# Nanobody substitutions against a Bacillota YCII-related domain-containing protein

The target is a YCII-related domain-containing protein from Bacillota.

Target sequence: MKHYLVKFERTDLKRWKKYVVPHVLYLKKLIKQGHLIVSGPTVNARKDKKEAYLIFKVKNRNVLMTLLEKDPFWYKGLISNYTIEEWKPLFGNLDQLTNEEFNNE

Starting nanobody, numbered sequentially: QLQLVESGGGLVQPGGSLRLSCEASGFSLRRKFVYWYRQAPGKQRELVAFIYGNGFTYYADSVKGRFTISRDNAKNTVYLQMNSLRPEDTAIYYCVTDLDKGGVFTLYWGKGTPVTVSS

Folding the sequences together gives this model.
């Protein structure tokens, strides 16, 4: 299994309302399947650009691309730019990212 | 046995306020997205607002600055405070969450509470 750091940029904020709920449902499915580890938007989004980071755990880049292309944000054309980097998680406390204090904020 | 029950709707004049409540029973809203949708007569349902956690919120442009979503975890309840109401806010308001049914997350809808804004 490999880990990928993905960044999404979205500039079509007018259509966001229409697809955000299907997008959330899709991301929750990926989490349940063990493919998506953590996802969230940046706090200091610029006025005309929204950014999000996603960390995936999948077999390879081809599997990753298949999953990304099924995201409603992707196939509806809301992603204006993206980056993908393979990386190795060496240190961290992933349980704190999913702990109830963070999710309750 | 799972229920979402909306309340607090009614008739109000333009410029008035209402506070909608959505109480869940049979499951906890603590770690769930809770959405408010509305459906005006002859129109499609539209997303109004949602909340996740203590402060991750979204508002449709048509209600931003006038509506506030919040929740009380101790009461397992989400609120929609609607201020400066307009005739175009007239709709049935639905409380909605998503539930895992066999690995597929689907929307679960309350029965709705009607809101009428008229002079």
């Amino acid at each position: 299994m490999k880990h990928y750091l993905v960044k999404f940029e979205r500039t079509d904020l007018k259509r966001w309302k229409k697809y955000v709920v299907p997008h959330v449902l899709y991301l929750k499915k990926l989490i349940k399947q063990g493919h998506l580890i953590v996802s969230g938007p940046t706090v200091n989004a610029r006025k005309d650009k929204k950014e999000a980071y996603l960390i995936f755990k999948v077999k390879n880049r081809n599997v990753l691309m298949t999953l990304l292309e099924k995201d409603p944000f992707w196939y509806k054309g809301l992603i204006s730019n993206y980056t993908i980097e393979e990386w190795k998680p060496l240190f961290g406390n992933l349980d704190q990212l999913t702990n109830e204090e963070f999710n309750n904020e | 046995q799972l229920q979402l029950v909306e309340s607090g709707g009614g008739l109000v004049q333009p410029g008035g306020s209402l506070r909608l409540s959505c109480e869940a029973s049979g499951f906890s809203l603590r770690r769930k997205f809770v959405y408010w949708y509305r459906q005006a007569p002859g129109k499609q349902r539209e997303l109004v607002a949602f909340i996740y956690g203590n402060g991750f919120t979204y508002y449709a442009d048509s209600v931003k600055g006038r509506f506030t979503i919040s929740r009380d975890n101790a009461k397992n309840t989400v609120y929609l405070q609607m201020n400066s109401l307009r005739p175009e806010d007239t709709a049935i308001y639905y409380c909605v969450t998503d539930l895992d049914k066999g690995g597929v997350f689907t929307l679960y809808w309350g029965k709705g509470t009607p809101v009428t804004v008229s002079s």

All structures and binding changes here are computed predictions, not measurements.

## D100N/F105R

D100N/F105R is predicted to render the binder far less potent than the starting design. In the starting CDR3, D100 forms a salt bridge with target K32, and F105 lies against target K28 and K29. The mutant has no reliable pose. Removing an acid and adding an arginine beside these lysines plausibly causes repulsion, though the two effects cannot be separated.

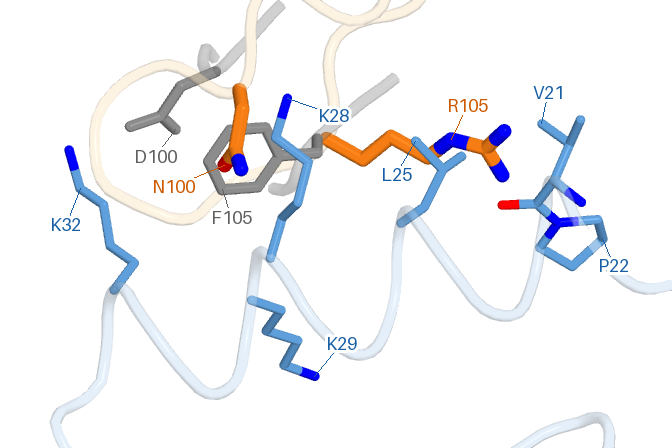
F105R and D100N are laid onto the earlier pose, with old side chains gray, new ones orange and target residues, including L25, K28, K29 and K32, blue. The close-ups each come from a single predicted structure, whose polar contacts are dashed; the discussion ignores those that don't recur across predictions.

## F50Y

After F50Y, the binder is expected to hold the target much more loosely than the running best, still the starting design. F50 in CDR2 contacts target W16 and V20, and the model cannot place the mutant with confidence. Tyrosine adds only a hydroxyl, so this hydrophobic spot may lack room or a hydrogen-bond partner for it.

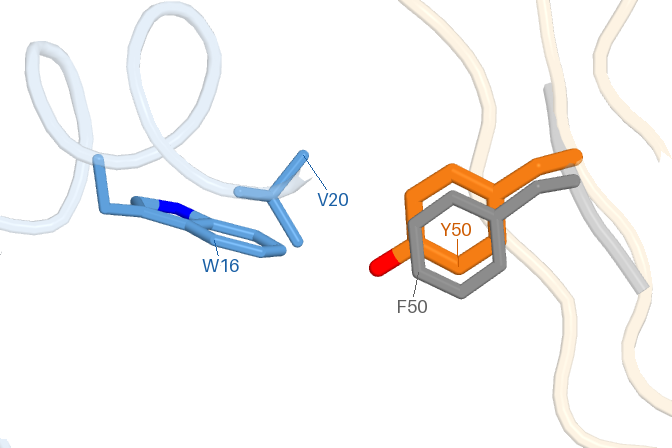
F50Y is shown with target W16 and V20.

## S28T/G53S

The S28T/G53S variant binds about equally in the prediction and is not carried forward. Neither position 28 in CDR1 nor 53 in CDR2 touches the target consistently, before or after. Elsewhere, binder R31 picks up target E105 and binder F33 picks up target K28, while binder F50 loses target W16, changes that may offset each other.

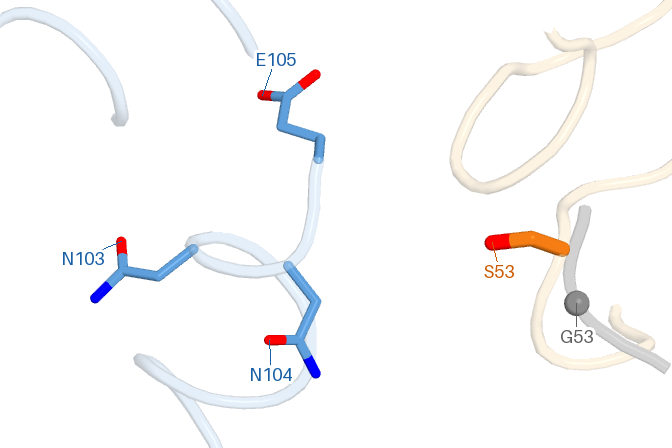
G53S is shown with target N103, N104 and E105.

## V104D

Per the model, V104D probably boosts affinity, and this mutant becomes the running best. The CDR3 valine has no lasting contact, whereas the aspartate forms a salt bridge with target K29. Another acid facing this lysine-rich helix seems to outweigh the lost contact between binder L47 and target K17.

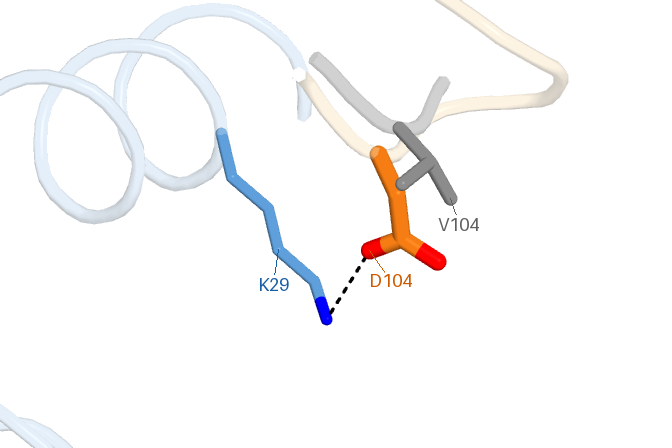
V104D is shown with target K29.

## Y52L/F105S

What Y52L/F105S does to predicted binding is reduce it sharply. In the running best, Y52 in CDR2 touches target F102, and binder F105 covers target L25, K28 and K29. The mutant yields no dependable complex. Serine is probably too small and polar to replace the ring, but Y52L may contribute too.

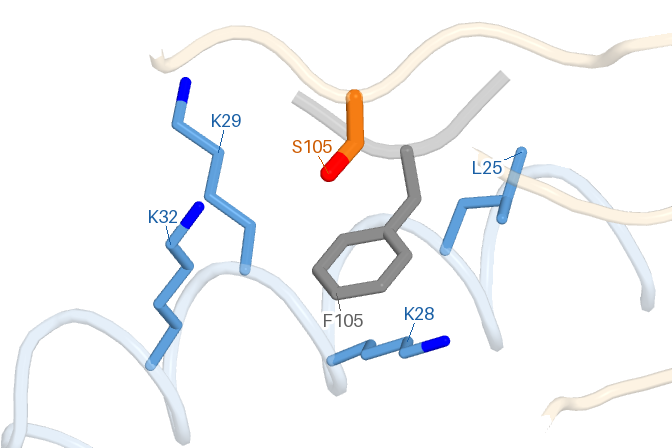
F105S is shown with target L25, K28, K29 and K32.

## R31N/F105L

R31N/F105L may leave the binder far less potent than the running best, according to the model, which finds no convincing pose. R31 in CDR1 has no stable target contact to lose, so suspicion falls on binder F105. Leucine stays hydrophobic but may not span target L25 and the lysine stems as a flat ring does.

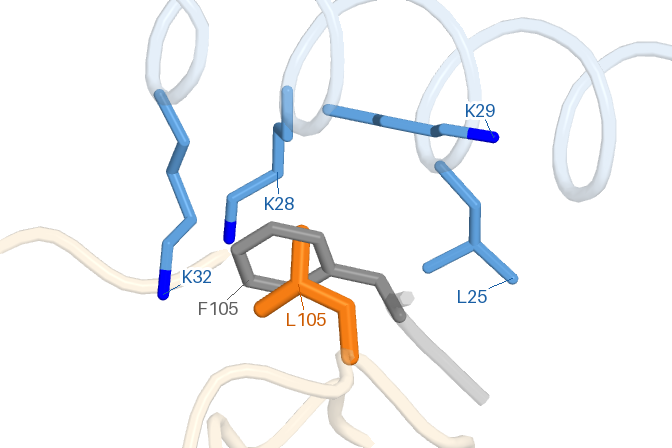
F105L is shown with target L25, K28, K29 and K32.

## D98F/D100G

After D98F/D100G, the modelled grip on the target is much looser than that of the running best. D98 in CDR3 rests against target L25 and K28 and pairs with the charge of K28, while binder D100 touches and pairs with target K32. The mutant cannot be placed reliably, perhaps because neither new residue can form a salt bridge.

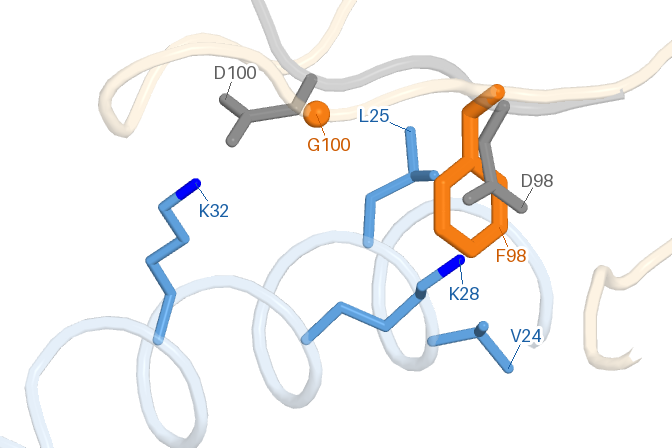
D98F and D100G are laid onto the earlier pose beside target V24, L25, K28 and K32.

## T57P/Y58Q

The T57P/Y58Q variant is predicted to bind better, so both CDR2 substitutions join V104D in the running best. Position 57 makes no persistent contact as either residue, and Q58 leans on target W16 as Y58 does. The pose shifts, possibly because proline restricts the backbone, but the contacts do not explain the gain or show which substitution supplies it.

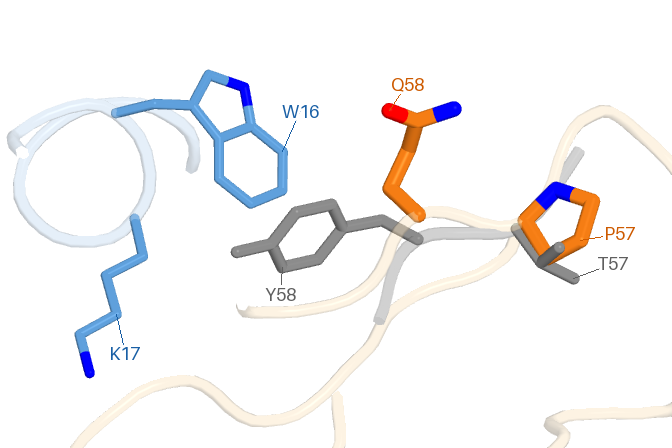
Y58Q and T57P are shown with target W16 and K17.

## R30H/D100I

Per the model, R30H/D100I probably lowers affinity a great deal. R30 in CDR1 forms a salt bridge with target E100, which histidine only grazes. Isoleucine at binder position 100 touches target K32 but cannot pair with its charge. Nonpolar contact may be a poor replacement for the acid there, although R30H confounds that reading.

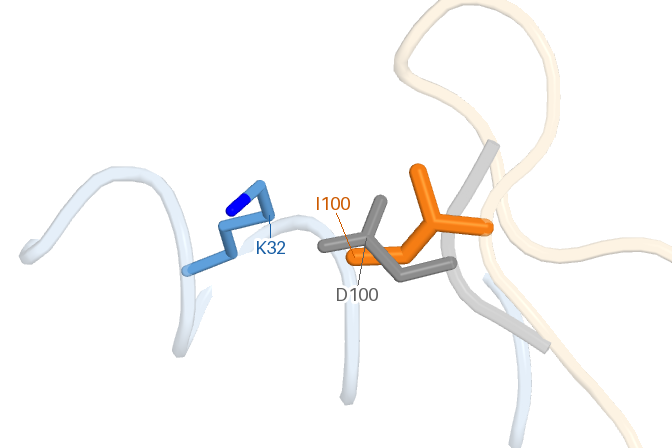
D100I is shown with target K32.

## Y52F/F105L

What Y52F/F105L does to computed binding is cut it far below the running best. Binder F52 gains a contact with target P41, where Y52 now has no steady partner. However, binder L105 keeps only target K28, giving up L25 and K29. Binder D104 also loses its salt bridge to target K29, and binder L47 loses target V21. A second poor result with leucine suggests that the ring matters.

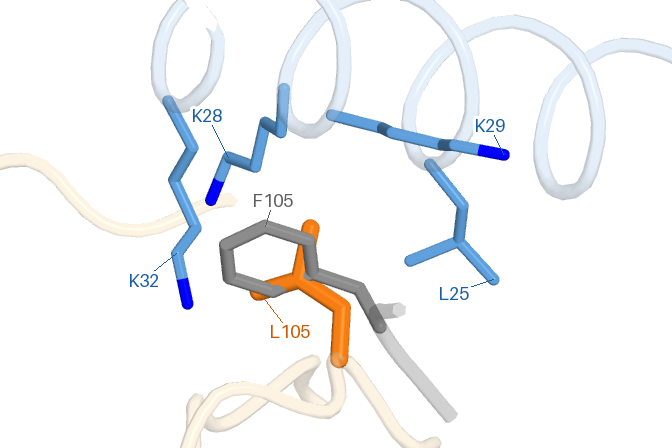
F105L appears beside target L25, K28, K29 and K32.

## N54L/F105D

N54L/F105D is expected to make the binder much less potent than the running best. In CDR2, N54L removes only a glancing contact with target N103. Binder D105 forms salt bridges with target K28 and K32 but abandons L25 and K29. Binder D104 and Q58 also lose target K29 and W16, respectively. Even complementary charge apparently fails to replace the ring's packing.

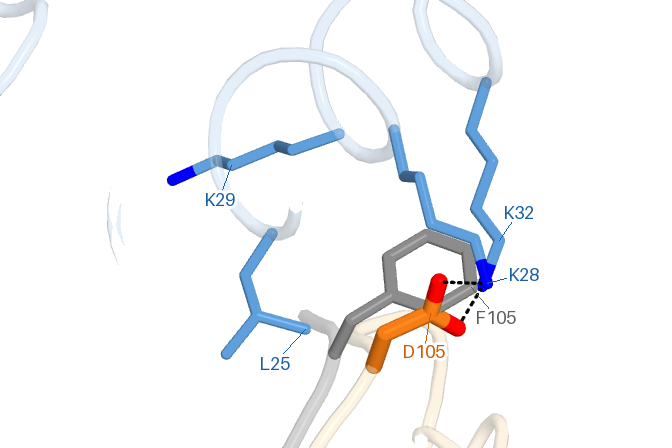
F105D is shown with target L25, K28, K29 and K32.

## Y35K/G53A

After Y35K/G53A, the binder is predicted to hold on far more loosely than the running best, and no trustworthy pose emerges. Y35 in CDR1 sits against target V21, while binder G53 has no regular partner. Putting a charge against that valine is the likelier problem, though a backbone effect from losing glycine remains possible.

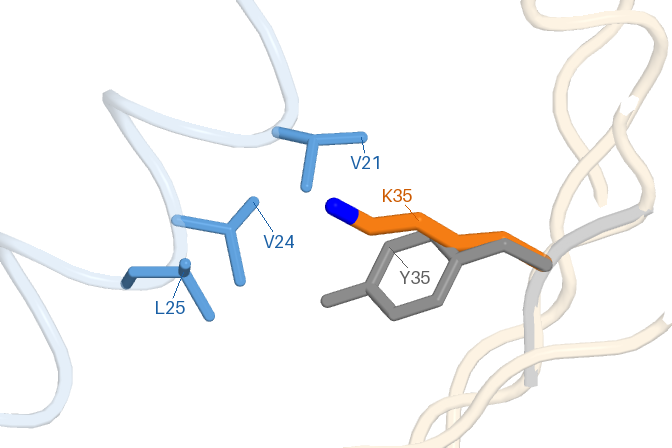
Y35K is laid onto the earlier pose beside target V21, V24 and L25.

## D98Y

The D98Y variant probably binds much worse, says the model, which cannot settle on a pose. This single substitution isolates the aspartate that fits against target L25 and forms a salt bridge with target K28. Lost charge, added bulk or both could be responsible.

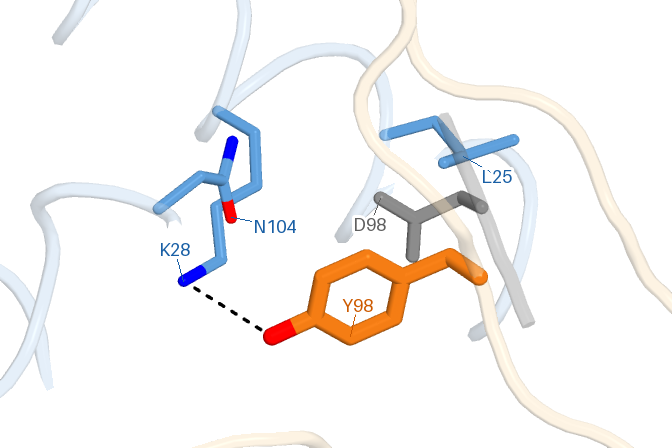
D98Y is shown with target L25, K28 and N104.

## R30H/D98F

Per the model, R30H/D98F probably lowers affinity steeply, and the bound arrangement is uncertain. The substitutions remove the binder's salt-bridge partners for target E100 and K28. Given the D98Y result, an aromatic ring at binder position 98 could account for the drop by itself.

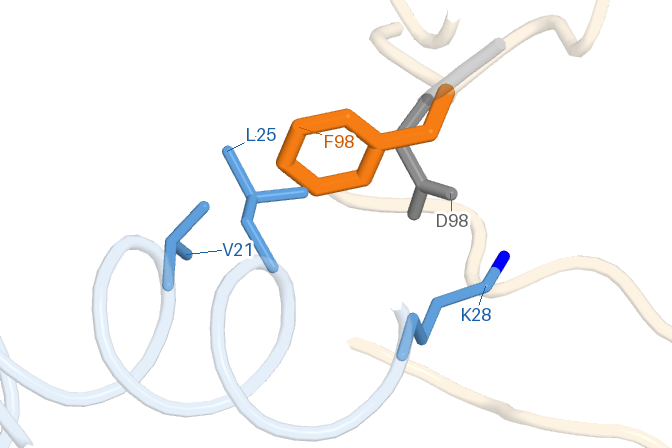
D98F is laid onto the earlier pose beside target V21, L25 and K28.

## N54G/D100E

What N54G/D100E does to predicted binding is essentially nothing, so the running best stays. Glycine drops the faint contact with target N103. The binder's new glutamate keeps the salt bridge to target K32 and lies along that side chain, while binder D104 adds packing against target K29. Charge seems to matter more than length at binder position 100.

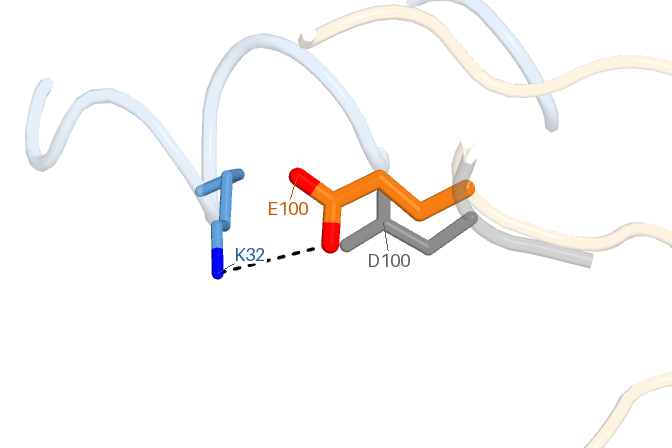
D100E is shown with target K32.

## R30F/Y52S

R30F/Y52S may render the binder more potent than the running best, by the model's estimate, and both substitutions are kept. Binder F30 gives up arginine's salt bridge to target E100 and merely brushes target E101, while position 52 has no consistent contact either way. Binder L47 gains target W16, but binder K64 comes close to the like-charged target K50. These contacts do not clearly explain the gain. They do suggest that the R30 salt bridge is dispensable, pointing to D100I in the earlier R30H/D100I loss.

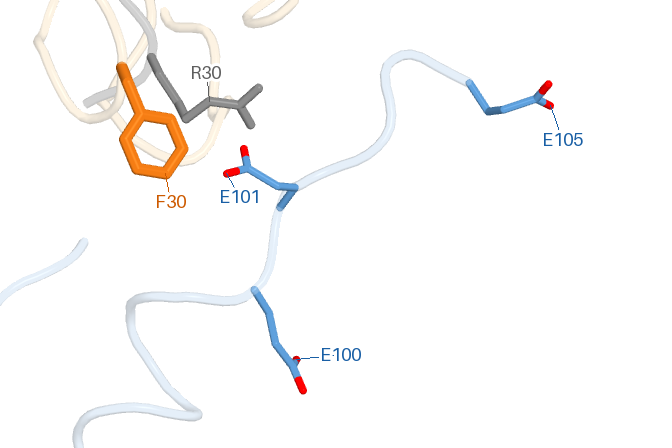
R30F is shown with target E100, E101 and E105.

## R30F/Y52S/T57P/Y58Q/V104D

The best design overall carries these five substitutions. It has a confidently modelled interface and is predicted to bind far better than the start.

Final sequence: QLQLVESGGGLVQPGGSLRLSCEASGFSLFRKFVYWYRQAPGKQRELVAFISGNGFPQYADSVKGRFTISRDNAKNTVYLQMNSLRPEDTAIYYCVTDLDKGGDFTLYWGKGTPVTVSS

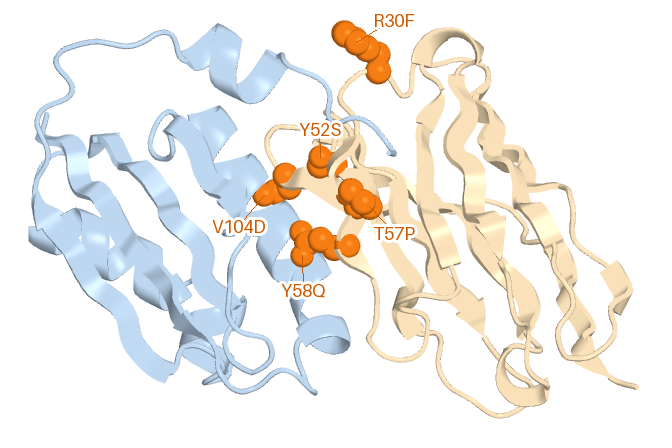
The final complex shows the target in pale blue and the binder in pale orange, with side chains that differ from the start as orange spheres.

The predictions favor a binder that meets the target's helical lysines with CDR3 acids: D98 for K28, D104 for K29, and aspartate or glutamate at 100 for K32. They also favor phenylalanine at binder position 105, across target L25, K28 and K29. Every replacement there fares badly, although each comes with a second substitution.

The neighboring hydrophobic surface suits aromatic and aliphatic side chains, with binder F50 on target W16 and V20, binder F33 on target V24, and binder Y35, Y37, L47 and L107 around target V21. The pairs P57/Q58 and F30/S52 are favored too, without clear individual credit. The changes to avoid, on these predictions, are a ring at binder position 98, a neutral residue at 100, a smaller or charged residue at 105, an added hydroxyl at 50 and probably lysine at 35.